# Fitting a nanobody to a bacterial synthase

The surface this nanobody covers is a patch of strands and neighbouring loops on bacterial 1-deoxy-D-xylulose-5-phosphate synthase, of which the sequence below may be one domain.

Target: MMKSKIMYIECKKEELVGEARIGRVTFSKSMRSIYYNGKTFKTLKGTGFKSNYFDVDTGEHYWISGCRKDGADRLYGERLPIYIDEDIQEEYWRNIRNLPKMVGTTIINSRK

Starting nanobody: EVQLVESGGGLVQAGGSLRLSCVASGITLSSFMTAWYRQPPGNERDWVATIAGDGTNYADSVKGRFTVSRDNAKNTLYLQMNSLEPEDTATYYCWDNFGNIWGQGTLVTVSS

Modelled complex:
């Protein structure tokens, strides 16, 4: 494991919408696999509908990508919250979102 | 600021060739996952090709005709499209997973 990055991780278990988290992941040497919270994800090579990875143990489809500076990571189903792992939330707010006043916030609630 | 800018689209006759380019600024395309997608008129965005590390993958509909490559020194992703057919008509987008960034697209029209 050589590199890590704070990324957006969304499970697509119900159509295009599911649980979403922001957390630190690591990568395989080929960059085709992502590791997060004891889970291994491999690329779908584009065959999934609005997903790019799958959990090798469960087969569940995921969208896993870098975090946007504007926070618009969730493409569809903005009704569900996004949870931010506590160990990286300060770095996320300060360095990715450039919103230091939000440090301490671990839930991004969606409205509308 | 992070941007992906596609170019090289246009009108081409069936059987012809085009080379698309996607120049990145504000991020490095390096060995992380980057991809081409396309959106045919009136249809959803479909995956075309991915380059991740030194590996490439293609949608079945384009295998043998399209080649994805990356010039890391120029921070540019390429799509060489040969033997074009009318069904290849679409707006082509590049996407970088590391930054979770889409380009604005370049239109390819293949006439019969």
């Amino acid at each position: 494991m050589m590199k890590s990055k704070i990324m957006y991780i969304e499970c697509k278990k119900e159509e295009l919408v599911g649980e979403a988290r922001i957390g630190r992941v690591t990568f395989s040497k080929s960059m085709r696999s992502i590791y997060y919270n004891g889970k291994t994800f491999k690329t779908l090579k584009g065959t999934g509908f609005k997903s790019n990875y799958f959990d090798v143990d469960t087969g569940e489809h995921y969208w896993i990508s870098g975090c946007r500076k504007d926070g618009a990571d969730r493409l569809y189903g903005e009704r569900l919250p996004i949870y931010i792992d506590e160990d990286i939330q300060e770095e996320y707010w300060r360095n990715i979102r450039n919103l230091p006043k939000m440090v301490g916030t671990t839930i991004i609630n969606s409205r509308k | 600021e992070v941007q992906l800018v596609e170019s090289g689209g246009g009108l081409v006759q069936a059987g012809g060739s085009l080379r698309l380019s996607c120049v990145a600024s504000g991020i490095t395309l390096s060995s992380f996952m980057t991809a081409w997608y396309r959106q045919p008129p009136g249809n959803e965005r479909d995956w075309v090709a991915t380059i991740a590390g030194d590996g490439t993958n293609y949608a079945d509909s384009v295998k043998g005709r399209f080649t994805v490559s990356r010039d890391n020194a120029k921070n540019t992703l390429y799509l060489q499209m040969n033997s074009l057919e009318p069904e290849d008509t679409a707006t082509y987008y590049c996407w970088d997973n590391f930054g979770n960034i889409w380009g604005q697209g370049t239109l390819v029209t293949v006439s019969s």

All structures and outcomes here are computed predictions, and none comes from an experiment. Each mutant is made from and compared with the template, the best design so far. Substitutions are always in the binder, and numbering is sequential along each chain rather than following an antibody scheme.

## 1. What does S31L do in CDR1?

Ser31 only grazes target Met31. Predicted affinity decreases with leucine. The mutant cannot be placed reliably, so no contacts explain the drop.

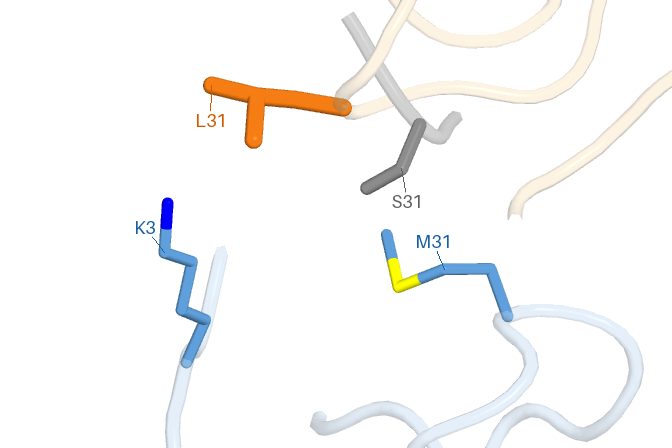
S31L overlaid on the template's pose near target Lys3 and Met31, with the old side chain gray, the new one orange and target residues blue. In every panel, a dashed line is a polar contact in that particular model; the description keeps to bonds found in a majority of the models.

## 2. How do F98E and N100K fare in CDR3?

Phe98 rests against target Lys5, while Asn100 hydrogen-bonds with target Ser65, Gly66 and Arg68. Together the substitutions decrease predicted affinity and leave the pose uncertain. Either new charge could be responsible.

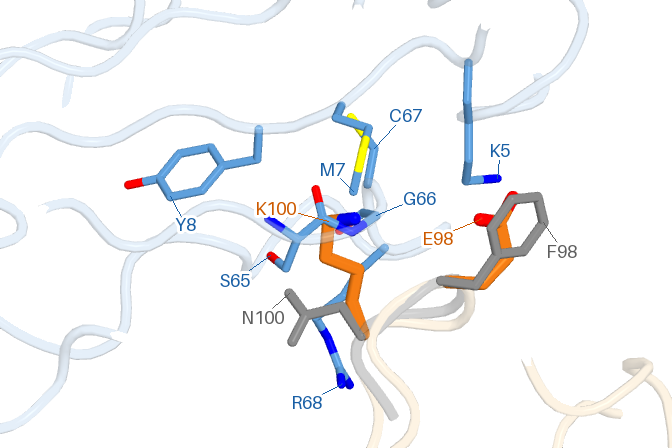
F98E and N100K overlaid on the template's pose, near target Lys5, Ser65 and Arg68.

## 3. What follows from A52S in CDR2?

Ala52 brushes target Arg32. Predicted affinity increases, and this mutant becomes the template. Ser52 makes no lasting contact, but binder Gly53 gains a backbone hydrogen bond to target Arg32, and binder Asp54 bonds to target Thr43. The serine may act indirectly, by adjusting its loop.

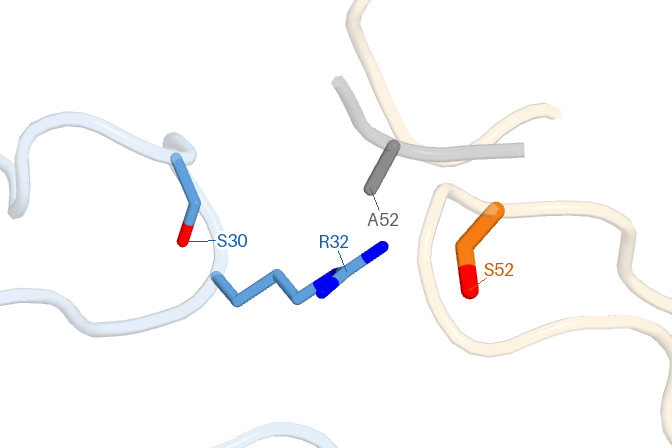
A52S beside target Ser30 and Arg32.

## 4. What if N57G accompanies F98S?

Asn57 in CDR2 lies against target Lys45 and Gly46, and Phe98 against target Lys5 and Phe27. Predicted affinity decreases. No dependable pose emerges, perhaps because both smaller residues offer less packing surface.

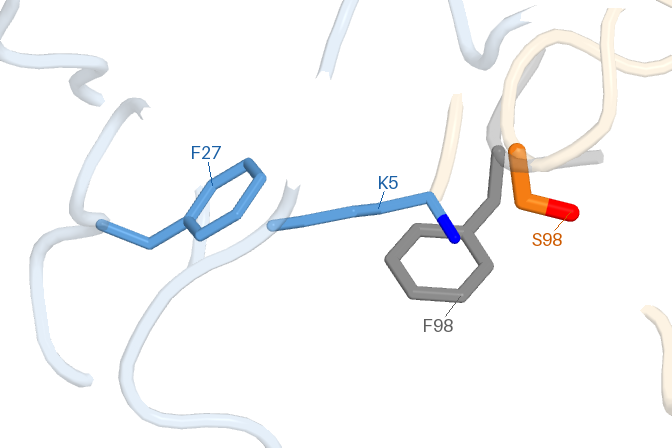
F98S beside target Lys5 and Phe27.

## 5. How does CDR3 respond to N97K?

Asn97 touches target Ser65 and hydrogen-bonds to target Asn52 and the backbones of Ile64 and Gly66. The result is a large decrease in predicted affinity. The pose is unresolved, but a long, charged side chain plausibly fits poorly against these strands.

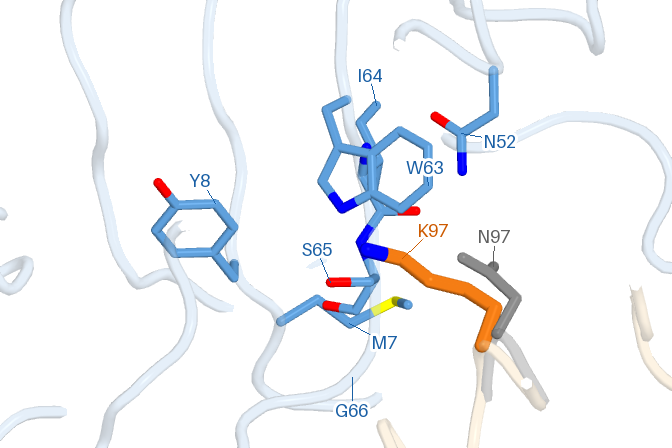
N97K overlaid on the template's pose, near target Met7, Asn52 and Ile64.

## 6. What does N100Y change?

Asn100 nestles against target Ser65, Gly66 and Arg68, bonding with each. With tyrosine, predicted affinity decreases sharply and no convincing pose remains. The ring is probably too bulky for this polar site.

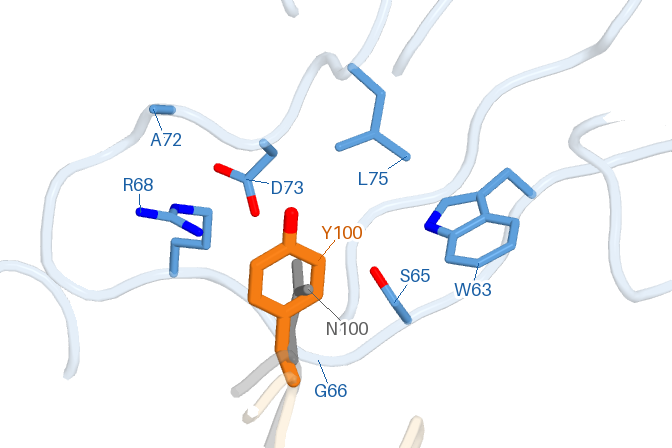
N100Y among target Ser65, Gly66, Arg68 and Asp73.

## 7. What comes of G53Y with N100S?

The backbone of Gly53 bonds to target Arg32, and Asn100 holds target Ser65, Gly66 and Arg68. Predicted affinity is about unchanged, so the template stays.

Tyr53 trades the Arg32 bond for contact with target Met31. Ser100 keeps the Gly66 and Arg68 bonds but loses Ser65. A small polar residue seems tolerable here, though the two substitutions may offset each other.

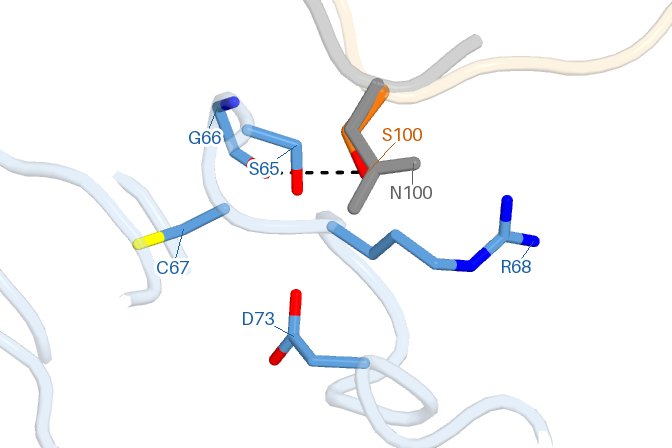
N100S beside target Ser65, Gly66 and Arg68.

## 8. What is the effect of F98L?

Phe98 leans on target Lys5 and Phe27. Leucine decreases predicted affinity. It reaches Lys5 but not Phe27, and binder Asn97 loses its bond to target Asn52. The broader aromatic ring likely spans this patch better.

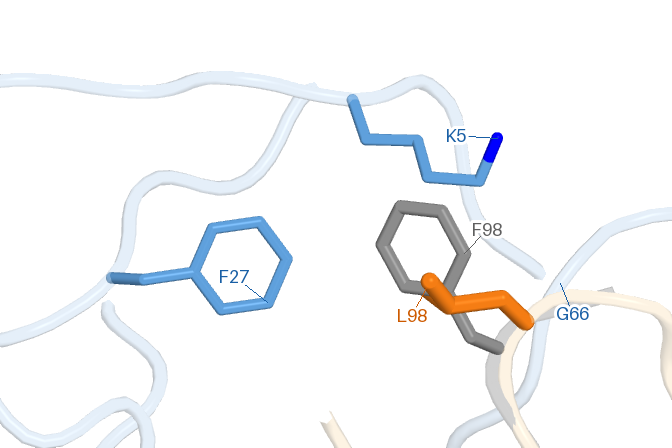
F98L beside target Lys5, Phe27 and Gly66.

## 9. How does G99R play out?

Gly99 in CDR3 skims target Gly66 and Cys67. Predicted affinity decreases steeply, and the binder's placement becomes uncertain. Arginine may crowd the target backbone or disturb a turn that needs glycine's flexibility.

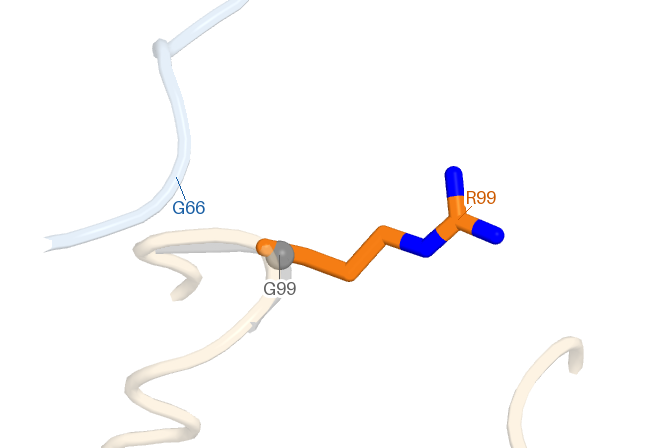
G99R overlaid on the template's pose, near target Gly66.

## 10. What happens when N57D joins N97F?

Asn57 touches target Lys45 and Gly46, while Asn97 bonds with target Asn52, Ile64 and Gly66. The pair increases predicted affinity, and both substitutions are carried forward.

In a shifted pose, Asp57 forms salt bridges with target Arg32 and Lys45. Phe97 settles against target Met7, Tyr53, Ile64 and Ser65, keeping the backbone bond to Gly66. Binder Glu44 now reaches target Lys50, while CDR1 loses contacts. Charge pairing and hydrophobic packing may both contribute, but this mutant cannot separate them.

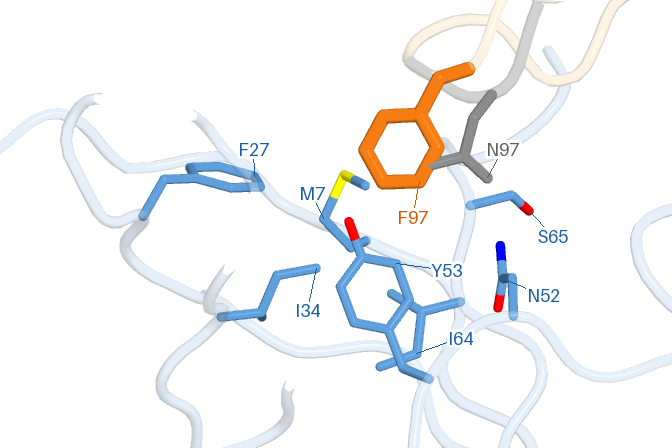
N97F among target Met7, Tyr53, Ile64 and Ser65.

## 11. Where does T56Q lead?

Thr56 in CDR2 scarcely reaches target Arg32. Predicted affinity holds roughly steady, and the template is retained. Gln56 is just as peripheral, which probably explains the indifference.

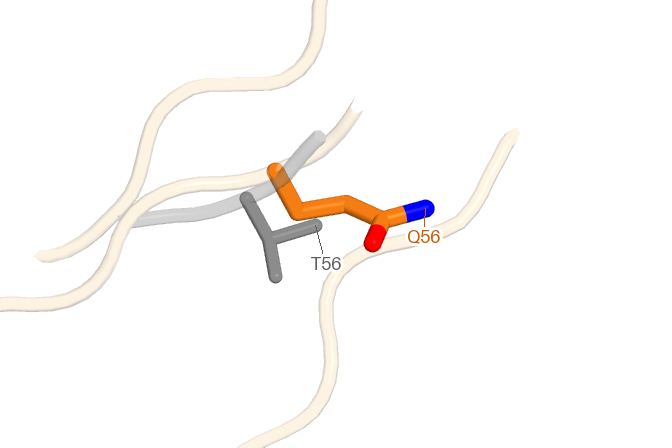
T56Q, with no target residue close enough to draw.

## 12. What do F97G and I101R do together?

Phe97 covers target Met7, Tyr53, Ile64 and Ser65, while Ile101 in CDR3 grazes target Arg68. Predicted affinity decreases greatly, with no trustworthy pose. Losing the ring could be the cause, as could placing a positive charge near Arg68.

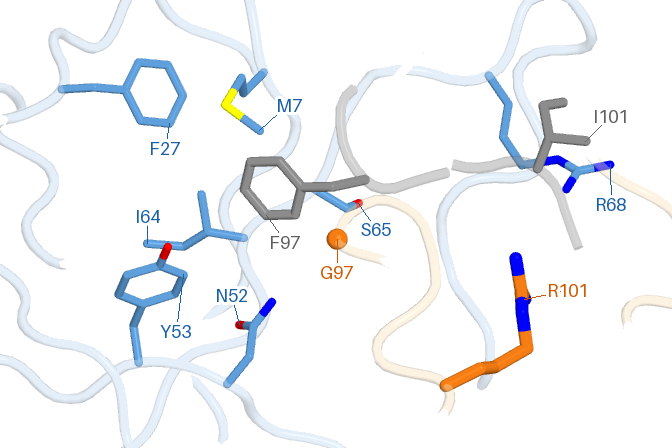
F97G and I101R with target Met7, Tyr53, Ile64 and Arg68.

## 13. How about T56H with F97L?

Thr56 lies at the fringe of target Arg32, and Phe97 sits on the strands around target Tyr53. A decrease in predicted affinity follows. His56 stays marginal, while Leu97 keeps target Met7 and the Gly66 bond but loses Tyr53, Ile64 and Ser65. Reduced packing is the likelier cause, though neither substitution is tested alone.

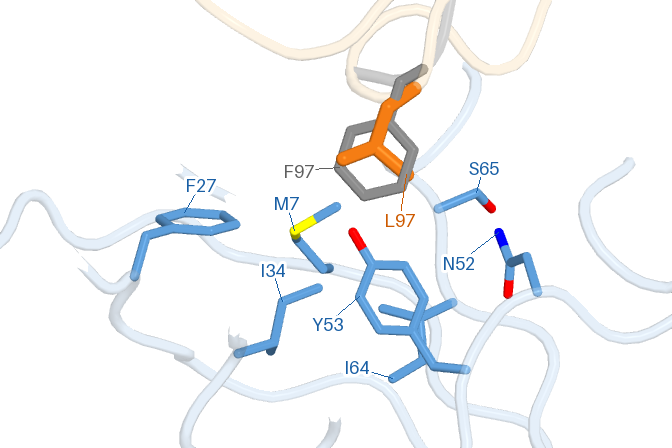
F97L among target Met7, Tyr53, Ile64 and Ser65.

## 14. What does N100D bring?

Asn100 now hydrogen-bonds to target Ser65 and, through its backbone, to target Arg68. Aspartate brings a large decrease in predicted affinity, and the pose is unresolved. Since the size hardly changes, the site may need the amide's hydrogen-bond donor or resist burying a charge, even near Arg68.

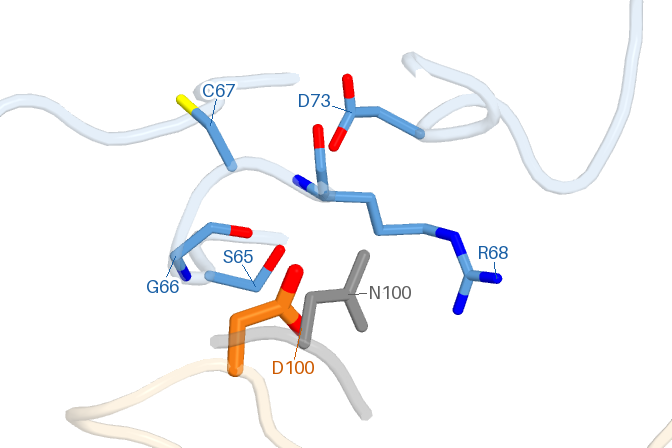
N100D beside target Ser65, Arg68 and Asp73.

## 15. How do F97Y and N100F combine?

Phe97 contacts target Met7, Tyr53, Ile64 and Ser65, and Asn100 bonds with target Ser65 and Arg68. Predicted affinity decreases heavily, leaving no reliable pose. N100Y suggests that a ring at 100 could suffice to explain this, so the effect of Tyr97 remains unknown.

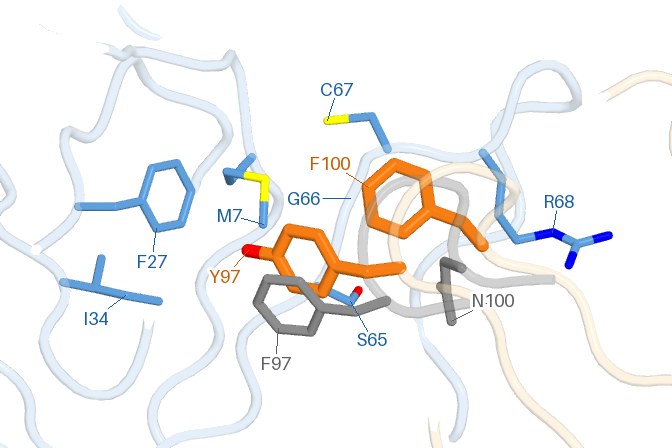
F97Y and N100F overlaid on the template's pose, near target Met7, Ser65 and Arg68.

## 16. What results from S52A with G55N?

In CDR2, Ser52 lightly touches target Ser30, and Gly55 has no stable partner. Predicted affinity increases, making this the template. Ala52 meets target Met31, and Asn55 rests against Ser30. Restoring alanine may suit the shifted pose, or the gain may come from Asn55.

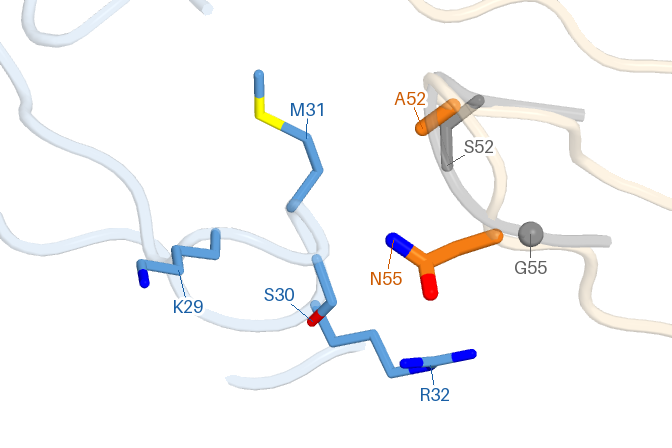
S52A and G55N beside target Lys29, Ser30, Met31 and Arg32.

## 17. How does D57S fare?

Asp57 forms salt bridges with target Arg32 and Lys45. Predicted affinity decreases sharply. Ser57 holds no steady contact, which suggests that the charge pairing matters greatly.

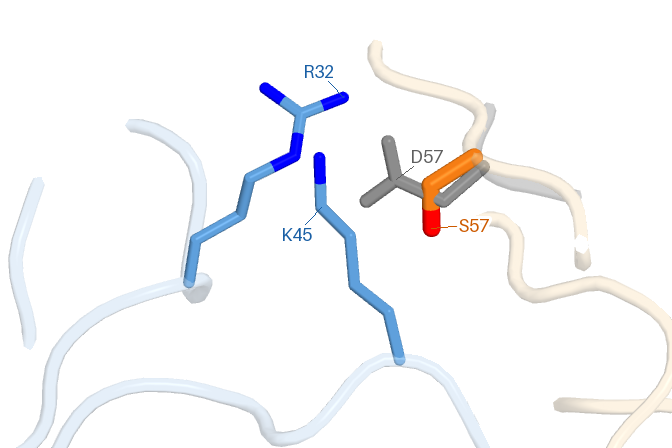
D57S beside target Arg32 and Lys45.

## What does this target want from a binder?

Mutant 16 is the best overall, differing from the start by G55N, N57D and N97F. Its predicted affinity is far higher than the starting design's, and its interface is modelled with moderate confidence.

Final nanobody: EVQLVESGGGLVQAGGSLRLSCVASGITLSSFMTAWYRQPPGNERDWVATIAGDNTDYADSVKGRFTVSRDNAKNTLYLQMNSLEPEDTATYYCWDFFGNIWGQGTLVTVSS

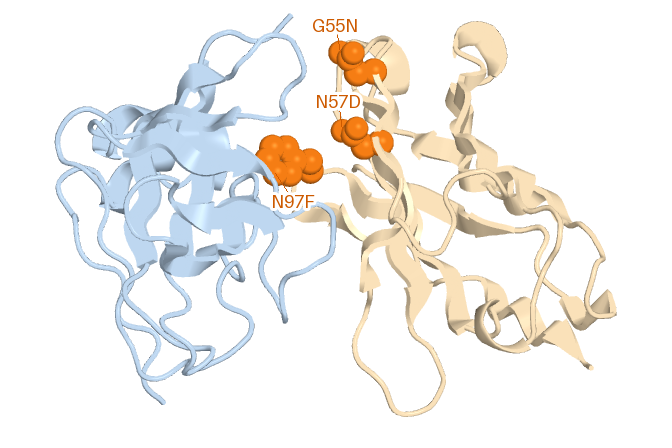
The final complex, with the target pale blue, the binder pale orange and side chains that differ from the start as orange spheres.

The predictions favor aromatic CDR3 residues over the target's strands. Binder Trp95 meets target Trp63, binder Phe97 covers target Met7, Tyr53 and Ile64, and binder Phe98 spans a patch including target Lys5 and Phe27. Leucine covers less at both 97 and 98. Binder position 100 appears to need a small, neutral, polar side chain, with asparagine bonding to target Ser65.

Against the target's basic loops, the predictions favor well-placed acids. Binder Asp57 pairs with target Arg32 and Lys45, and the binder's framework Glu44, never varied, pairs with target Lys50. Binder Ala52 and Asn55 add contact with target Met31 and Ser30.

The changes to avoid are those that remove the charge at 57, shrink the rings at 97 or 98, put long positive side chains at 97 or 99, or bring bulk or charge to 100.